Interviewer: The target is a probable nicotinate-nucleotide adenylyltransferase, with this sequence: MKVGIMGGTFDPIHIGHLLAAEAARDSFGLDEVWFMPSHIPPHKEQAGASGEDRLGMVAEAISDHPCFRTLDIEIRRGGVSYTIDTVKEIRGSFEDIEFHFIIGADMVNYLPKWEGIEELVNLMSFIGVGRPGSTLNLAALPPYLHGKVLLADMPQVDISSTEIRERLATGHSIRYMVTDSVYDYIRRRGLYGIQPGRTD

The starting design is an 83-residue minibinder: REIQYVPAPVRVRLDDGRIVETTAHLRIEEDGTATRFNFVVPRFGVHVQATALERDGVLTIDVSATNYKTGKTVSATQTLELN

Folding the sequences together gives this model.
Amino acid sequence: MKVGIMGGTFDPIHIGHLLAAEAARDSFGLDEVWFMPSHIPPHKEQAGASGEDRLGMVAEAISDHPCFRTLDIEIRRGGVSYTIDTVKEIRGSFEDIEFHFIIGADMVNYLPKWEGIEELVNLMSFIGVGRPGSTLNLAALPPYLHGKVLLADMPQVDISSTEIRERLATGHSIRYMVTDSVYDYIRRRGLYGIQPGRTD
Amino acid sequence: REIQYVPAPVRVRLDDGRIVETTAHLRIEEDGTATRFNFVVPRFGVHVQATALERDGVLTIDVSATNYKTGKTVSATQTLELN
């Protein structure tokens, strides 16, 4: 069984995230994709929405996809989470699952900087999604990553959660940047400074 | 009627006798149907699906849990009275 793990803040989840997850699933025959929102300590205020709201928005965005699941392990743990620590916890429960971590292809060159990366590559592989840019050279990665990074193509989109939050705070439309259910969640919960009385 | 967000406690007994107890965050549509909520419960090695139908202030919740190791699915139905 093949499972993709898509980590992120998801503040909020947007169409770019969904496209990346589906491209990875389709390109490599993943049986499931688990969306794993990160924890952000409340006193740091680095996310616009709570962990519960970010998890709720992810759940709404993926609710009609038969192969997508939420995974609340980092939200429930609290504190700073490193991927190596999360994967070790997951594998204790799922011995026969082949895990693939889904990242933007533009982040592949940064994998050597990840905490515990040399141990992590023994536990899972990576799928870089989207255009890798002109500077990506898989052969130039450290040898422990050779054969551990797969690339999948997807439609190129320039959607960011930061832009979505800015648009909401300033009364601009986010139609087609998020799913209708995520927009409805944001509006009903009053997230990101959404203007009162707005309908999409 | 308006769309409602209901944190619903859900419960299902696995084949090995363990009981999955967790919360499903259901969105109840204007027609009383709920959005499907699919999630992984690592402690039990399962994924859970919860769906619901609202009628006359009573939410009927269908819960299933599928074991990743065995592929077996167990199900339960429960009710929750809305205020």

Where do they meet?

Designer: The binder's third strand pairs with a target strand, through backbone hydrogen bonds from binder Asn38 and Val40 to target Thr70. Binder Val40, Pro42 and Tyr68 cover a hydrophobic patch formed by target Trp34, Leu71 and Phe94, while binder Tyr5, Arg27 and Phe37 meet neighboring helices. Every structure, gain, loss and neutral result here is computed rather than measured.

Interviewer: With that design as the template, what does p.Gly45Ile + p.His47Leu do?

Designer: It is computed to be unfavorable. In strand 4, Gly45 originally grazes target Ser93 and Phe94, and His47 hydrogen-bonds to target Arg69. Leucine cannot make that bond, but the variant has no reliable placement, so the cause is uncertain.

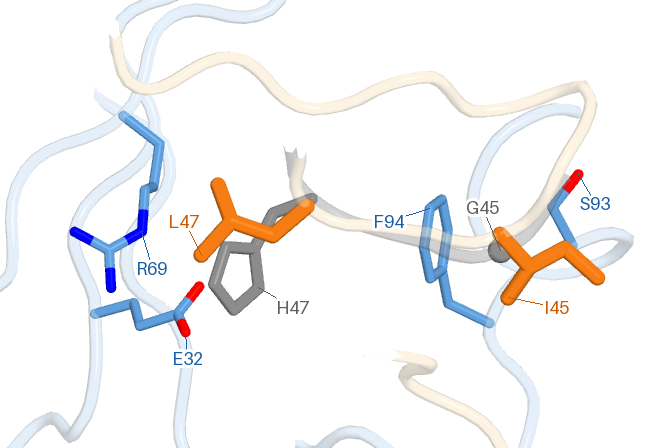
The p.Gly45Ile + p.His47Leu sites near target Arg69, Ser93 and Phe94, with old side chains gray, new ones orange and target residues blue. In every panel, a dashed line is a polar contact in that particular model; the discussion ignores those that don't recur across predictions.

Interviewer: What about p.Phe37Arg in strand 3?

Designer: A large predicted gain, and this becomes the template. Arginine keeps phenylalanine's contact with target Ala59 and adds a salt bridge to target Glu60. Its hydrocarbon stem and charged tip probably suit this small nonpolar surface beside an acid.

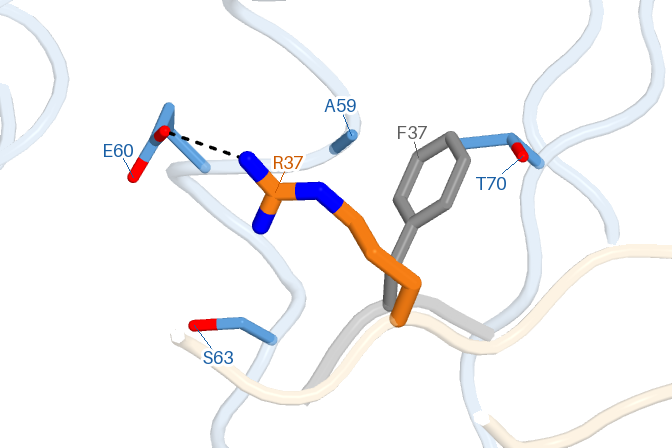
Mutation p.Phe37Arg beside target Ala59 and Glu60.

Interviewer: And p.Val40Ser + p.Val46Trp?

Designer: That pair is computed to be strongly unfavorable. Serine gives up valine's hydrophobic contacts and backbone pairing, only brushing target Asp72. The binder shifts, and its Pro42 leaves target Leu71. In strand 4, position 46 skims target Phe94 either way. This variant cannot separate the mutations' effects.

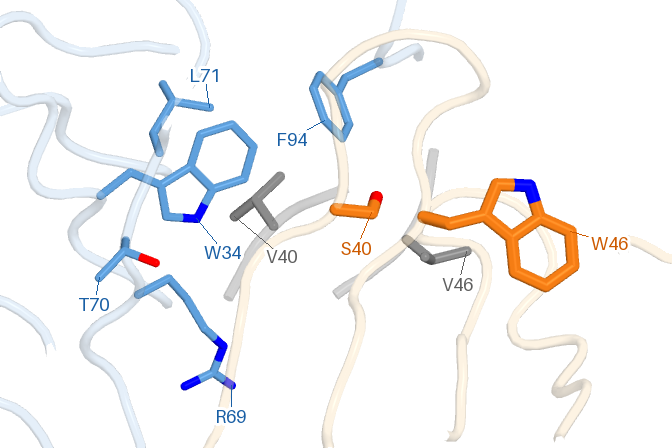
Mutations p.Val40Ser + p.Val46Trp with target Trp34, Leu71 and Phe94.

Interviewer: How does p.Phe39Met in strand 3 fare?

Designer: It is predicted to be roughly neutral, so the template stays. Methionine touches target Thr70 more lightly than phenylalanine does. Elsewhere, binder His25 picks up target Glu52 and Leu55 while binder Tyr68 loses target Ile97, so the changes may cancel.

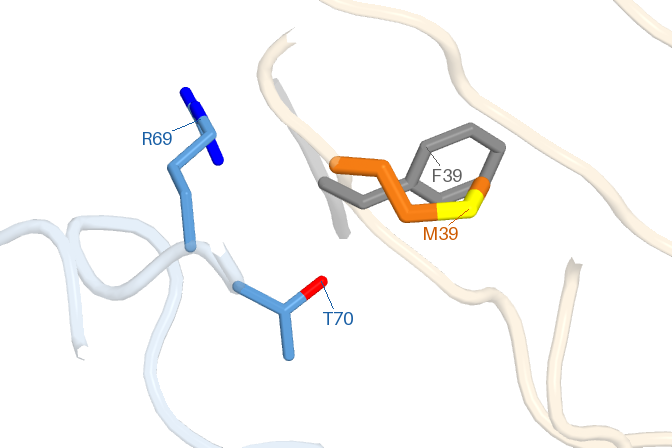
Mutation p.Phe39Met beside target Arg69 and Thr70.

Interviewer: Next door, p.Asn38Glu?

Designer: A predicted loss. Glutamate keeps the backbone pairing with target Thr70 and adds packing and a salt bridge with target Arg69. Those contacts look helpful and do not explain the result.

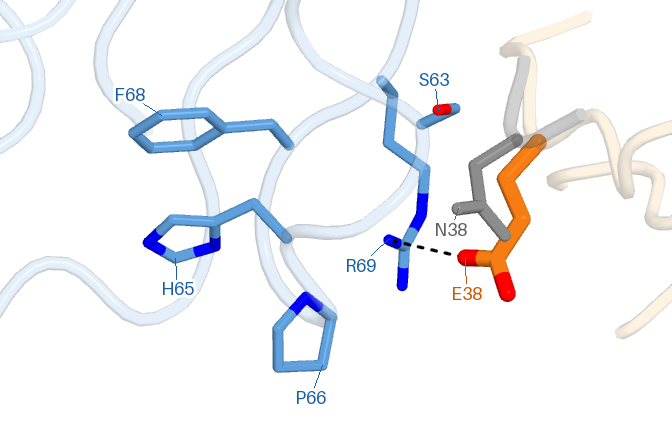
Mutation p.Asn38Glu near target Phe68 and Arg69.

Interviewer: What comes of p.Ile3Val + p.Val40Ile?

Designer: Essentially no computed change, and neither is kept. Loop position 3 still rests against target Arg188, and Ile40 preserves valine's hydrophobic contacts and backbone pairing. Both swaps exchange similar branched side chains, which likely explains the tolerance.

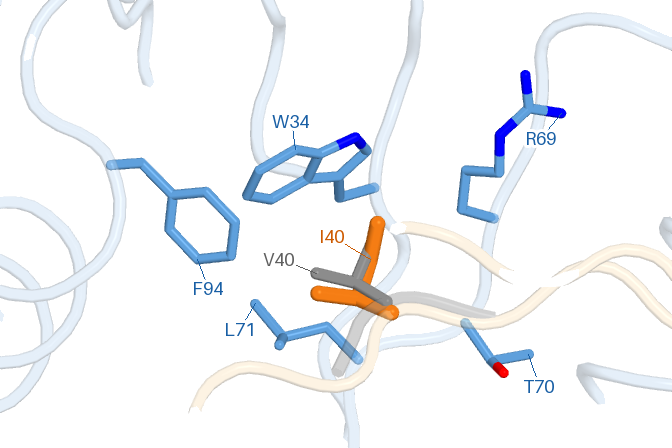
Mutation p.Val40Ile among target Trp34, Arg69, Leu71 and Phe94.

Interviewer: And p.Pro42Ile, in the loop after strand 3?

Designer: It is computed to be unfavorable. Like proline, isoleucine contacts target Leu71 and Phe94 and hydrogen-bonds through its backbone to target Ser93. Binder Val40 loses target Phe94, while binder Tyr5 gains target Arg189. These contacts give no clear explanation; proline's rigidity may help shape the loop.

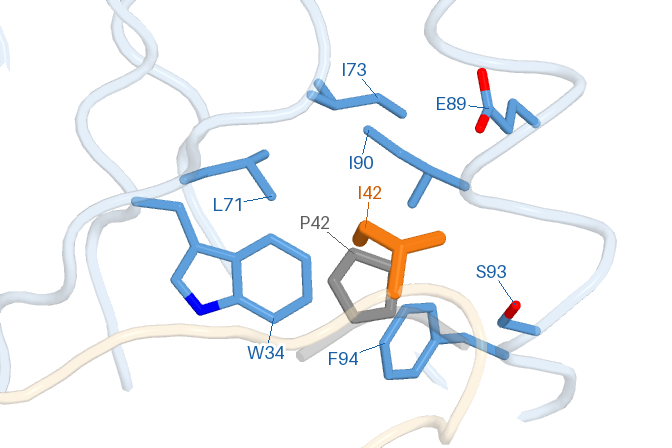
Mutation p.Pro42Ile near target Leu71, Ser93 and Phe94.

Interviewer: What happens with p.Arg36His + p.His47Glu?

Designer: Together they give a predicted loss. Loop position 36 loses its faint contact with target Ser63. Glu47 replaces histidine's hydrogen bond to target Arg69 with a salt bridge, but sits near the similarly charged target Glu32. Binder Asn38 also loses its backbone pairing. Repulsion and weaker pairing could both contribute.

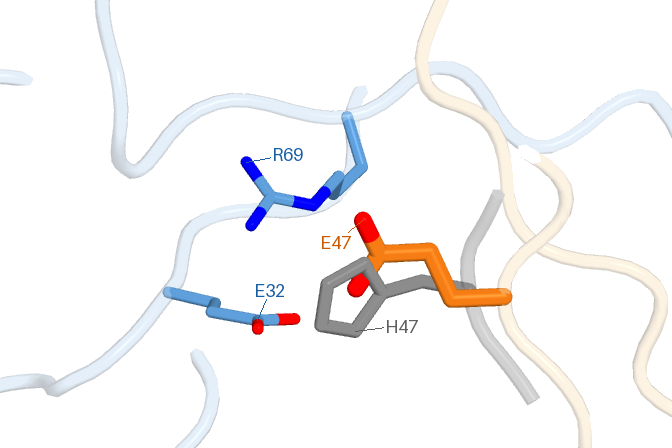
Mutation p.His47Glu with target Glu32 and Arg69.

Interviewer: How about p.Ile28Val in strand 2?

Designer: The prediction is about level, and the template is unchanged. Neither side chain makes lasting contact with the target, and trimming a carbon here seems tolerated.

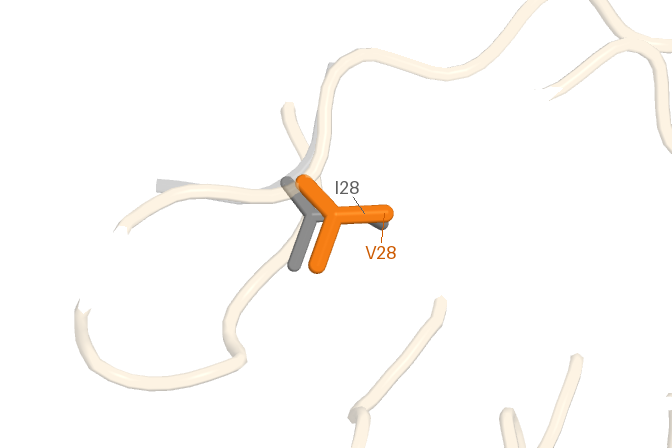
Mutation p.Ile28Val, with no target residue close enough to draw.

Interviewer: And p.Arg36Ile?

Designer: A large predicted loss. Both residues merely graze target Ser63, so the contacts do not account for it. Arginine may support the loop's shape or the binder's charge balance, but that is conjecture.

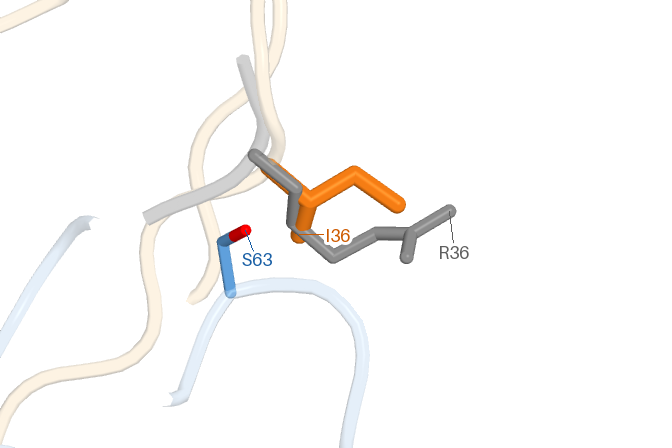
Mutation p.Arg36Ile near target Ser63.

Interviewer: What does p.Arg37Lys + p.Tyr68Ile give?

Designer: The combination is computed to be very unfavorable. Lysine retains the salt bridge to target Glu60. At loop position 68, isoleucine still reaches target Met1 and Phe94, but loses tyrosine's contacts with Trp34 and Ile97 and its hydrogen bond to Glu32. Binder His47 also loses its bond to target Arg69. The missing ring and hydroxyl are plausible causes, though neither mutation is isolated.

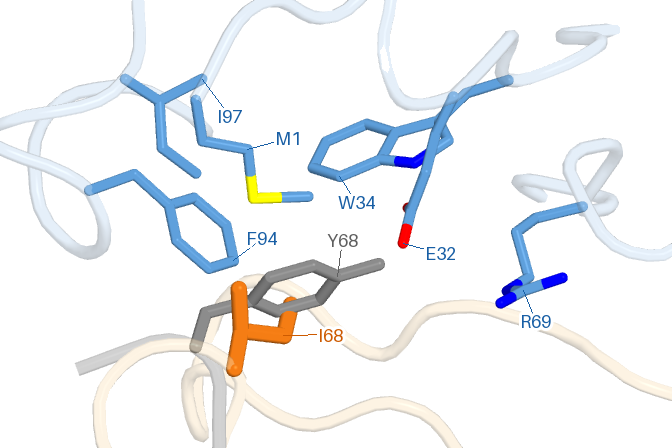
Mutation p.Tyr68Ile among target Met1, Glu32, Trp34 and Phe94.

Interviewer: What about p.Glu30Arg?

Designer: Its computed effect is about neutral, and it is not carried forward. The charge reverses, but this loop position has no stable target partner before or after.

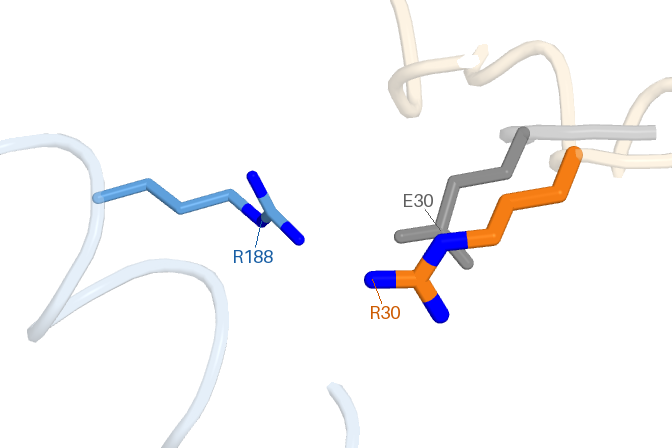
Mutation p.Glu30Arg with target Arg188.

Interviewer: And p.Arg43Tyr, in another loop?

Designer: That brings a predicted loss. An aromatic ring replaces a positive charge, yet both residues only skim target Ser93, leaving the result unexplained.

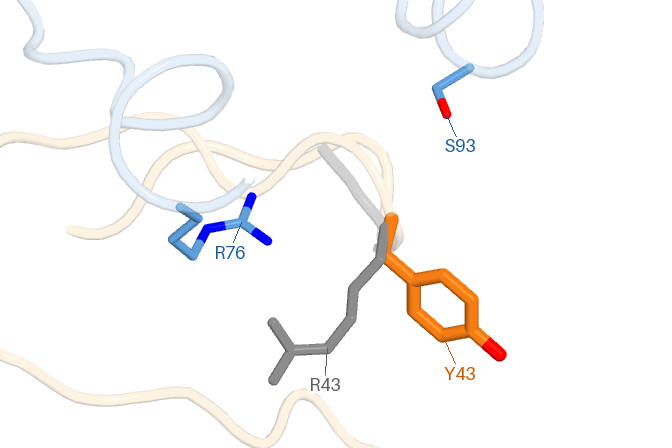
Mutation p.Arg43Tyr near target Arg76 and Ser93.

Interviewer: How does p.Val40Ser do alone?

Designer: It is computed to be strongly unfavorable. Valine nestles among target Trp34, Arg69, Leu71 and Phe94; with serine, the binder cannot be placed reliably. A small polar side chain presumably covers this patch poorly, and this mutation could suffice to explain the earlier loss alongside p.Val46Trp.

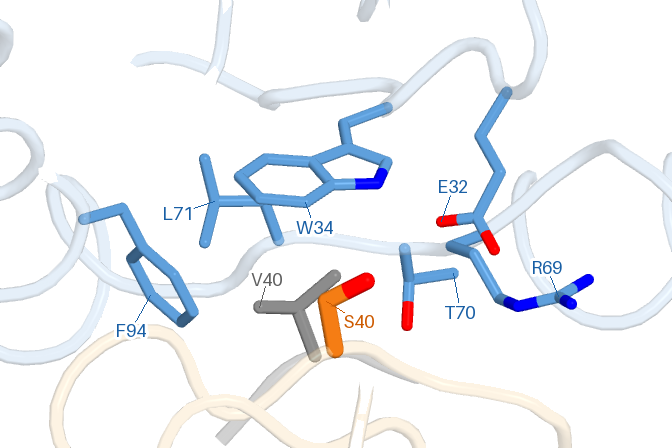
Mutation p.Val40Ser with target Trp34, Arg69, Leu71 and Phe94.

Interviewer: And p.Ile3Tyr + p.Arg36Tyr?

Designer: The predicted loss is large. Tyr3 gives up isoleucine's contact with target Arg188, while position 36 still brushes target Ser63. Since replacing binder Arg36 alone can be costly, the lost contact cannot take all the blame with any certainty.

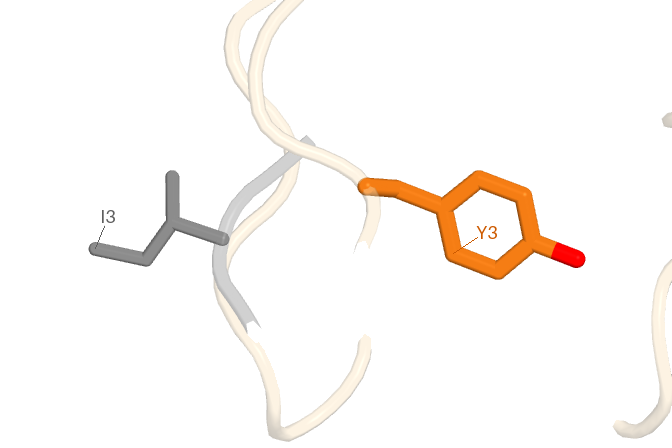
Mutation p.Ile3Tyr, with the old binder laid onto the new pose and no target residue close enough to draw.

Interviewer: What follows from p.Arg18Ser + p.Phe39Thr?

Designer: A predicted gain, and both enter the template. Where phenylalanine leans on target Thr70, threonine hydrogen-bonds to it, including to its backbone. Position 18, in strand 2, has no steady partner either way. Binder Tyr5 and His25 add contacts with the target helices, although binder Val40 loses target Phe94. The new bonds may help, but the credit belongs to the pair.

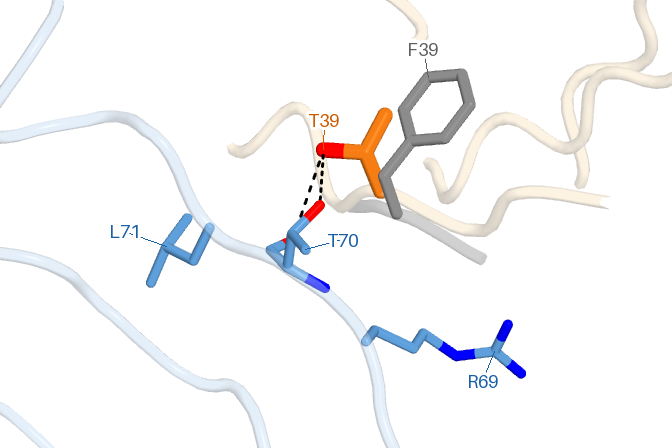
Mutation p.Phe39Thr beside target Arg69, Thr70 and Leu71.

Interviewer: From there, p.Asn38Asp + p.Thr39Met?

Designer: This is computed to be favorable and becomes the template. Asp38 keeps the backbone pairing and lies against target Arg69, without asparagine's hydrogen bond to it. Met39 surrenders threonine's bonds to target Thr70. Meanwhile, binder Arg37 gains a bond to the backbone of target Ala59, and binder Tyr5 trades target Glu60 and Asp184 for Arg189 and the Tyr185 backbone. A subtle reseating may outweigh the local losses.

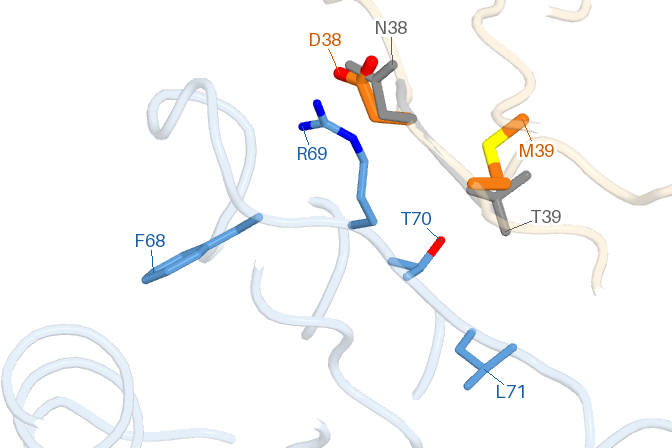
Mutations p.Asn38Asp + p.Thr39Met along target Phe68 to Leu71.

Interviewer: And p.Val40Phe?

Designer: A large loss is predicted. Phenylalanine keeps the backbone pairing and target Trp34, and reaches Phe94, but loses Arg69 and Leu71. Binder Asp38 and Pro42 also shed contacts, suggesting that the ring is too bulky.

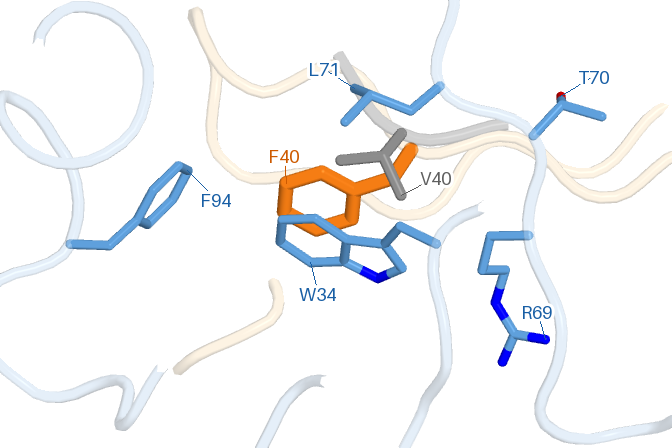
Mutation p.Val40Phe among target Trp34, Arg69, Leu71 and Phe94.

Interviewer: Which design comes out best overall?

Designer: The one carrying p.Arg18Ser + p.Phe37Arg + p.Asn38Asp + p.Phe39Met, a large predicted gain over the start, with a confidently modelled interface: REIQYVPAPVRVRLDDGSIVETTAHLRIEEDGTATRRDMVVPRFGVHVQATALERDGVLTIDVSATNYKTGKTVSATQTLELN

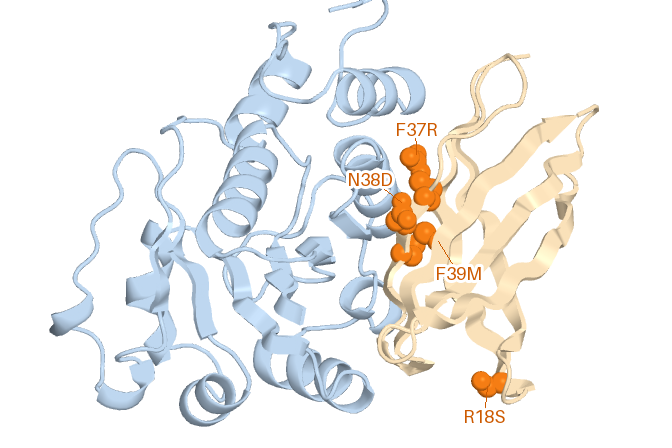
The final complex, with the target pale blue, the binder pale orange and side chains that differ from the start as orange spheres.

Interviewer: What does this target want from a binder?

Designer: The predictions favor backbone pairing with target Thr70 through binder positions 38 and 40, with valine or isoleucine at 40 and arginine at 37 reaching target Glu60. They favor keeping binder Pro42 over the hydrophobic patch and, on evidence from paired mutations only, Tyr68 beside target Trp34 and Glu32, and His47 beside target Arg69. Binder position 38 accommodates asparagine, or aspartate alongside Met39, while 39 accepts varied side chains.

They disfavor serine or phenylalanine at binder position 40, the longer glutamate at 38, and the replacements tried for Arg36 and Arg43, however sparse those residues' contacts appear.